Interviewer: A tyrosine on a strand of the target, CD209 antigen-like protein C from Cyprininae, meets both helices of a 71-residue minibinder.

The target is: PLVGKIPFSLLKRLFMAYLVVFIDGWTYYQSSLYFISSETKSWTESRRYCTERAADLIIINNREEQDFVKNISGVAKVWIGLTDIEVEGRWKWVDGSTLTSRFWASGQPNNYKGKEEDCALIHSPGWADFPCNDKHKWICEKSVLK

The starting binder is: SRLAILEELRRSVEEKMATIDRMYGQPEAAAGEEDAEEMEEVARAYRKARAKLELNKRRIREDEEEIRRQQ

Predicted starting complex, target first:
Amino acid sequence: PLVGKIPFSLLKRLFMAYLVVFIDGWTYYQSSLYFISSETKSWTESRRYCTERAADLIIINNREEQDFVKNISGVAKVWIGLTDIEVEGRWKWVDGSTLTSRFWASGQPNNYKGKEEDCALIHSPGWADFPCNDKHKWICEKSVLK
Amino acid sequence: SRLAILEELRRSVEEKMATIDRMYGQPEAAAGEEDAEEMEEVARAYRKARAKLELNKRRIREDEEEIRRQQ
């Protein structure tokens, strides 16, 4: 029998639950914190998850950041903070800024007629547009030095 | 200041590392086969979490050092 009244496996399960908070924690890189989900959500739900945590869906400003994000995303499709919901064909980041660097995959965006693909995600090797209601993993970013 | 912000963030990471190190270091009791598999899963999760925190700490410290060089 176990020593004391609490089984050792329960104590380790409580520790495991505690680790989930830290394992699902944020990764620091170049003055920003990044969170890539293990779950999937629509673009809008993903954005809400980020904003509720004082962050937003990632804005990718340059090649170095694109390469980092591509690396941590692996083979998954991952929502980013880019959409053309307000004006079809005019992609804007979640902070309202317009697109300056572009990392669209070949042939993208391809907003197919009869389907609205107004949200962008990472789909190796670059970005692609998908229906905003599709559920995918997402990545939040918050700047530490701003 | 930027340096103060990073120093506070690094200290927070260090505190989390100390916490999980202390929690994980509790004595293990003898276990059956099923318990052994659970313990290995926990050990793997602990090592993964600690490695992430260590990497975050290292990166933050590097940015602190860069800011100090610029001043």

What surrounds that tyrosine?

Designer: All structures and binding outcomes here are computed, not measured. That tyrosine, target Y28, lies against binder L6, L9 and I60 and hydrogen-bonds with binder N56, R59 and D63. Further along, the binder covers a helical target surface bearing F8, F15, M16, Y18 and F22. Each design is compared with the incumbent, the best so far.

Interviewer: Can I order D35E with A45Y without worrying about losing binding?

Designer: Yes, predicted binding holds steady. On the binder's second helix, tyrosine keeps alanine's contact with target M16 and reaches V20, while loop position 35 still only grazes target F8. Binder I20 loses target F15, perhaps offsetting the gain. Neither swap is kept.

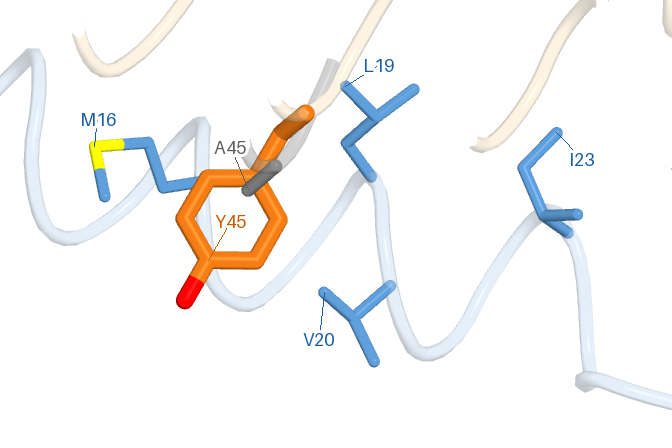
A45Y, with the old side chain gray, the new one orange, and target M16, L19, V20 and I23 blue. These views use one predicted model apiece and draw its polar contacts as dashes; a bond that most other predictions lack is treated as absent in the text.

Interviewer: If I20L were made, would it lose grip on the target?

Designer: No, its modelled grip stays about the same. This first-helix isoleucine touches target F15 and Y18, whereas leucine keeps only F15. Other contacts come and go, suggesting that a similar hydrocarbon just redistributes the packing. The incumbent stays.

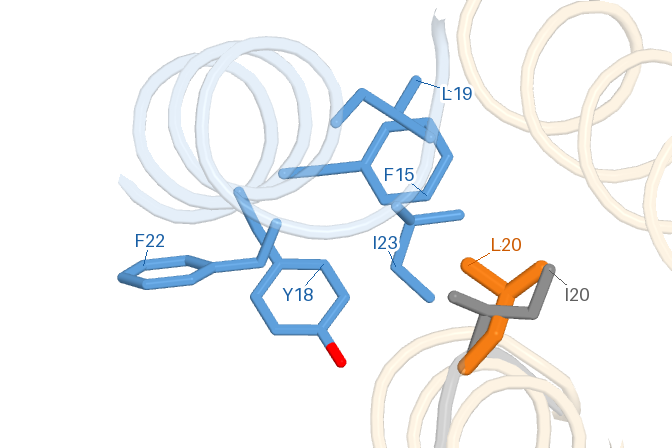
I20L beside target F15, Y18, L19, F22 and I23.

Interviewer: True or false: N56F binds less tightly than the incumbent.

Designer: True, it is predicted to bind far less tightly. The second-helix asparagine hydrogen-bonds to the backbone of target W26 and Y28, which a phenylalanine ring cannot do. That is a plausible cause, but the design cannot be placed reliably, so its contacts are unknown.

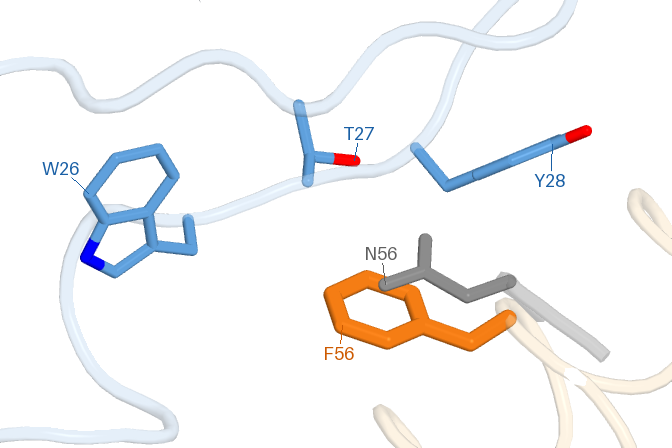
N56F beside target W26, T27 and Y28.

Interviewer: What would you expect Y24F with D35K to do to binding strength?

Designer: Probably nothing, according to the prediction. Without its hydroxyl, the first-helix ring at 24 extends from target F15 to Y18 and L19, while position 35 gives up its faint touch on target F8. Binder K16 gains a salt bridge to target D24, but binder I20 and M23 lose aromatic contacts. The trade appears even, and neither swap stays.

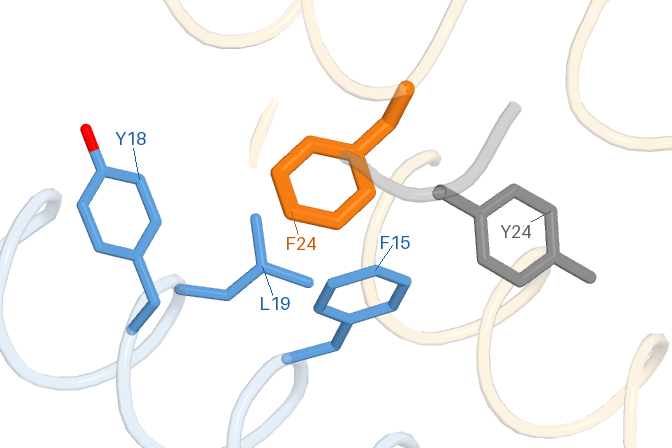
Y24F beside target F15, Y18 and L19.

Interviewer: Can I order R2F with L6I without risking binding?

Designer: No, predicted binding drops sharply. Early in the first helix, both original residues touch target L145, and binder L6 also meets target Y28. This design has no dependable placement, so I cannot say whether the new ring or the altered branching is responsible.

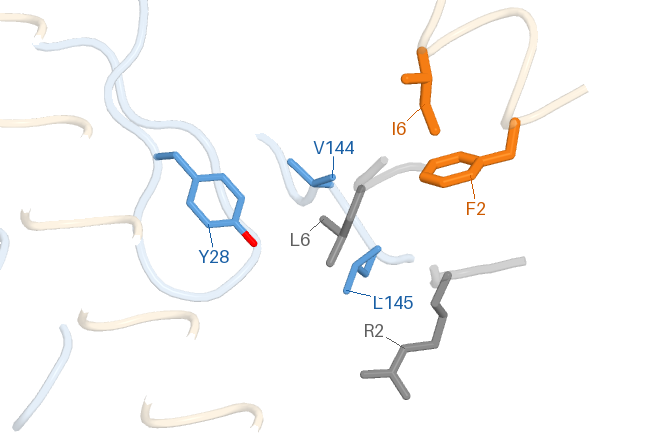
R2F and L6I, laid onto the earlier design's pose, with target Y28, V144 and L145.

Interviewer: Would a design with R2V and M23I lose grip?

Designer: Yes, its grip is expected to loosen. Binder R2 originally meets target L145, and first-helix M23 lies against target F15 and Y18. Flexible methionine may fit those rings better than branched isoleucine, but the new arrangement is uncertain and neither swap is isolated.

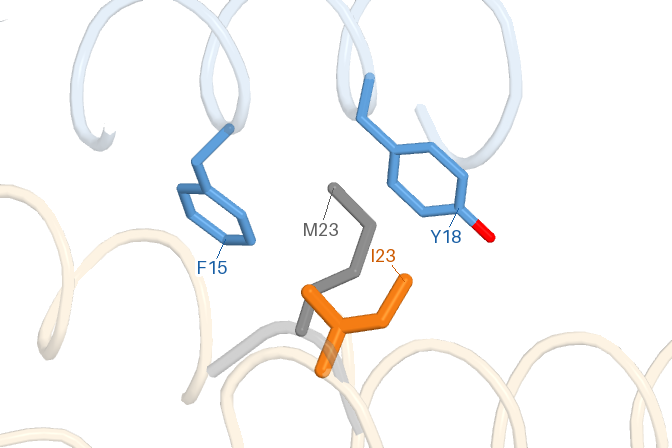
M23I beside target F15 and Y18.

Interviewer: True or false: Y24F with P27V binds less tightly than the incumbent.

Designer: False; it is predicted to bind more tightly, and becomes the incumbent with both swaps. Proline, late in the first helix, has no lasting target contact, whereas valine nestles among target F8, L11, K12 and F15. Position 24 keeps target F15, and binder E38 gains a salt bridge to target K12. Valine plausibly fills a hydrophobic gap, and removing proline may ease the helix, though the credit belongs to the pair.

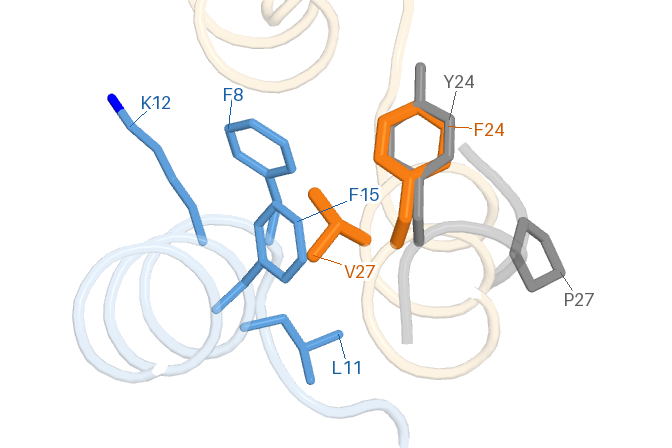
P27V and Y24F, with the old binder laid onto the new pose, beside target F8, L11, K12 and F15.

Interviewer: What should R2E do to binding, if anything?

Designer: Probably nothing, as modelled. Arginine now only brushes target L145, and glutamate rests against it more fully. Tolerance of this reversal suggests that charge matters little at the binder's tip. R2 stays.

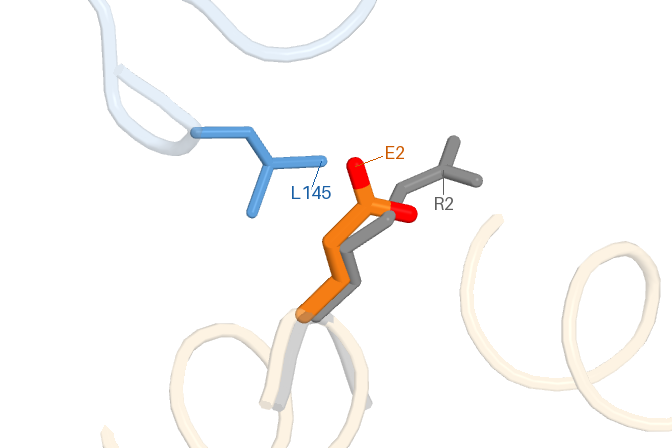
R2E beside target L145.

Interviewer: Can I order I5V with N56E and count on keeping binding?

Designer: No, predicted binding drops. Shortening first-helix I5 reduces its packing with target V144 and L145 to a slight touch on V144. Glutamate at 56 hydrogen-bonds to target T27 but loses the backbone bonds to W26 and Y28, perhaps because it lacks asparagine's donor group. Either loss could matter.

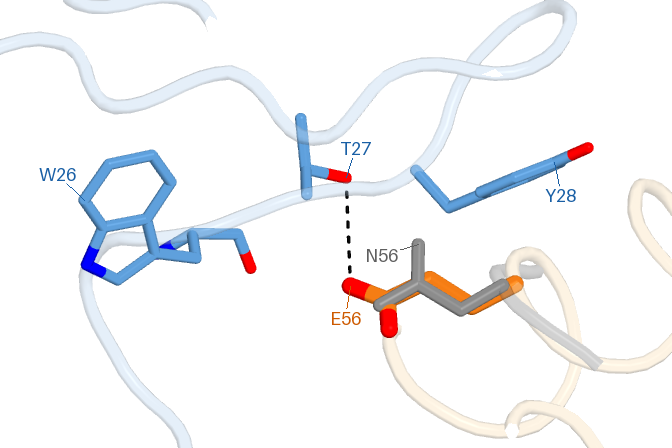
N56E beside target W26, T27 and Y28.

Interviewer: If A45V and N56F were combined, would the binder lose grip?

Designer: Yes, its computed grip loosens. Valine adds target L19 to the M16 contact, and phenylalanine touches target T27, Y28 and now L33, but asparagine's backbone bonds disappear. Since N56F alone also fares badly, I infer that extra hydrophobic contact does not replace them.

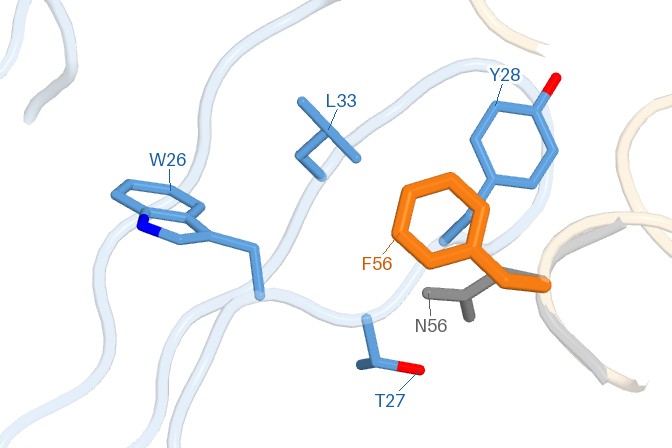
N56F beside target W26, T27, Y28 and L33.

Interviewer: True or false: T19E weakens binding relative to the incumbent.

Designer: False; predicted binding is roughly equal. Threonine and glutamate both lean on target Y18 from the first helix, possibly leaving the new charge facing water. T19 stays.

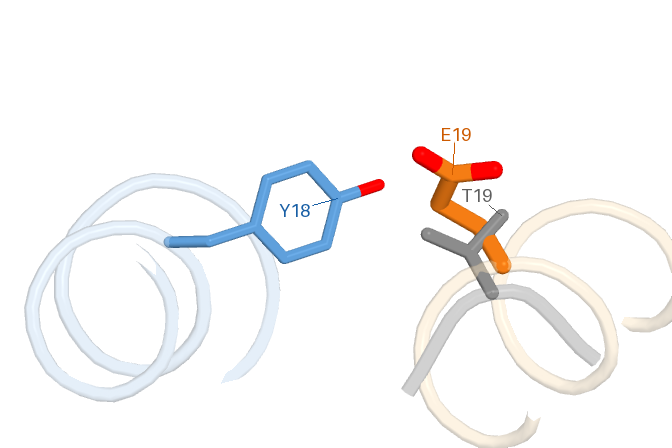
T19E beside target Y18.

Interviewer: What effect do you expect from I60L?

Designer: I expect essentially no change in binding. Leucine preserves this second-helix contact with target Y28, as suits a hydrocarbon of equal size. Binder N56 loses its backbone bond to target W26, so that bond alone seems dispensable here. The incumbent stands.

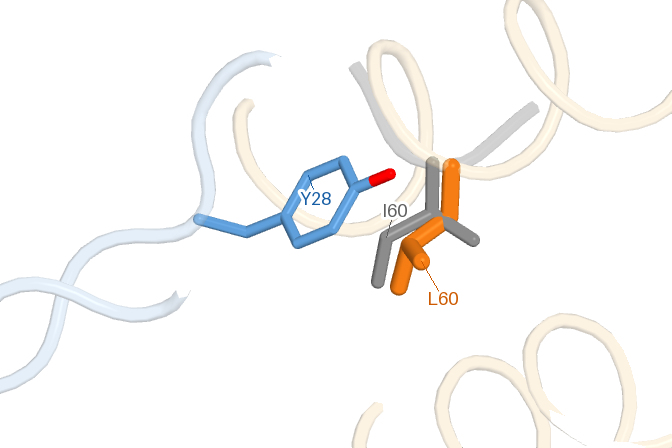
I60L beside target Y28.

Interviewer: Can I order R2F with D35V without sacrificing binding?

Designer: No, binding is predicted to fall. Phenylalanine settles against target V144 and L145, where arginine only skims L145, but binder I5 and L6 lose that leucine. The ring may displace its neighbours. Position 35 keeps target F8 while binder V27 loses target K12, so the loop swap may also contribute.

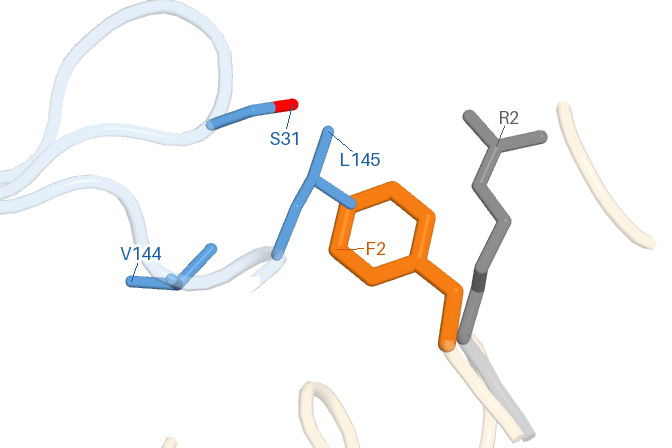
R2F beside target S31, V144 and L145.

Interviewer: Would A45Y alone cost the incumbent any grip?

Designer: No, its predicted grip tightens, and this design becomes the incumbent. Alanine reaches only target M16, while tyrosine spans M16, V20 and I23, a hydrophobic stretch suited to a broad ring. Binder K16 and I20 also gain target F22, though some other contacts go. The earlier neutral result includes D35E and lacks Y24F and P27V, so the benefit seems to depend on context.

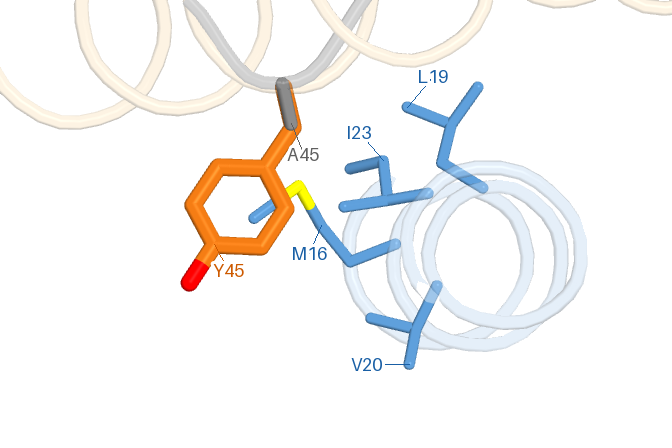
A45Y beside target M16, L19, V20 and I23.

Interviewer: True or false: K16V with T19M binds less tightly.

Designer: True, predicted binding is weaker. These first-helix positions still meet target F22 and Y18 respectively, but binder I20 loses target F22, and binder E41 loses its salt bridge to target K12. The greasier pair finds no new partners and may disturb the fit elsewhere.

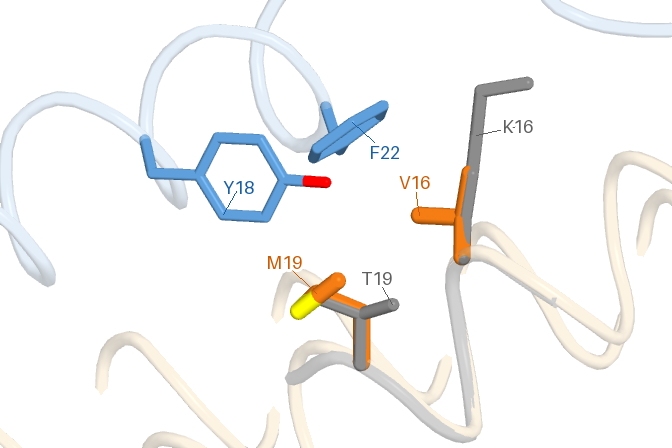
K16V and T19M beside target Y18 and F22.

Interviewer: How would you expect I60Y to affect binding?

Designer: I expect it to weaken binding greatly. Tyrosine still touches target Y28, but binder L9 loses that residue, binder I5 loses target L145, and binder R59 loses target Y29. With leucine tolerated here, the likely problem is a bulky ring crowding its neighbours.

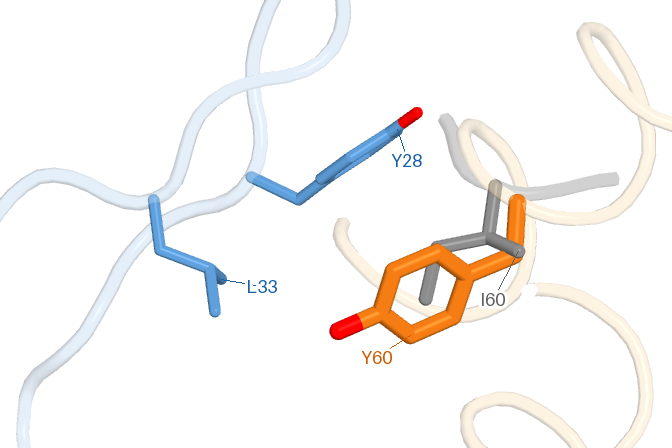
I60Y beside target Y28 and L33.

Interviewer: Can I order Y45W without worrying about binding?

Designer: No, modelled binding drops. Tryptophan keeps target M16 but gives up V20 and I23, and binder E38 and E41 lose contacts with target K12. The larger ring apparently fits this stretch less well than tyrosine.

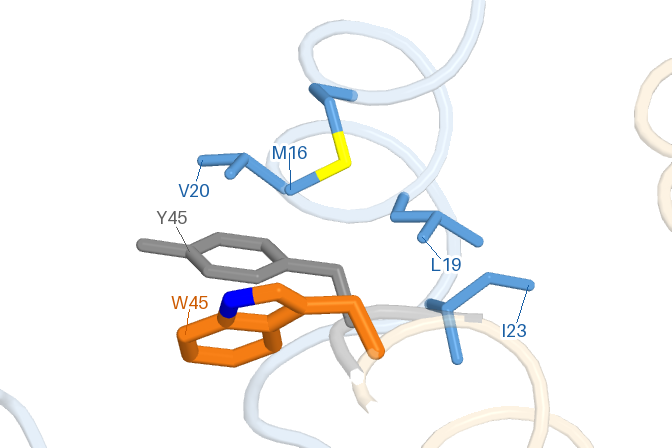
Y45W beside target M16, L19, V20 and I23.

Interviewer: If I5E were made, would it lose grip?

Designer: Yes, its predicted grip loosens. Glutamate touches target L145 just as isoleucine does, while binder R59 loses target Y29. The contacts explain little, though placing a charge against leucine may be costly.

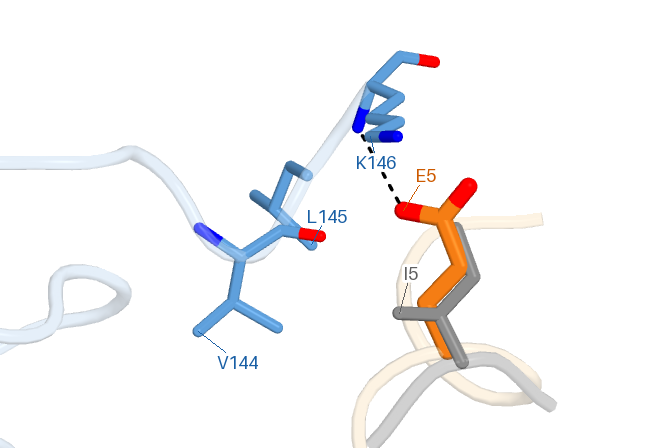
I5E beside target V144, L145 and K146.

Interviewer: Which design is best overall?

Designer: The one carrying Y24F, P27V and A45Y. Its predicted binding is far better than the starting binder's, and its interface is modelled with confidence.

Its sequence is: SRLAILEELRRSVEEKMATIDRMFGQVEAAAGEEDAEEMEEVARYYRKARAKLELNKRRIREDEEEIRRQQ

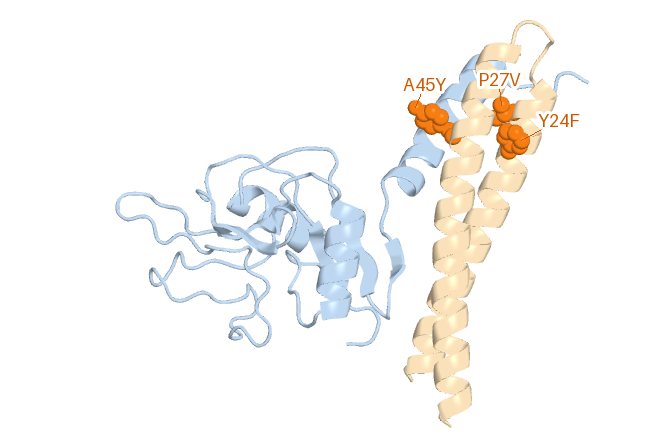
The final complex, with the target pale blue, the binder pale orange, and the Y24F, P27V and A45Y side chains as orange spheres.

Interviewer: What does this target want from a binder?

Designer: The predictions favor well-fitted hydrophobic side chains along its helical surface: binder F24 and V27 together around target F15, with the valine reaching F8 and L11, and binder Y45 across target M16, V20 and I23. Binder I20 and M23 cover nearby aromatic rings, while binder E38 and E41 pair with target K12.

Around target Y28, they favor asparagine at binder position 56 for backbone hydrogen bonds, isoleucine or leucine at 60, and isoleucine at 5 against target L145. Binder positions 2 and 19 tolerate glutamate. The predictions disfavor phenylalanine at 56, tyrosine at 60, tryptophan at 45 and glutamate at 5. Hydrophobic swaps at 2, 16 and 19 also warrant caution, though they appear only in pairs.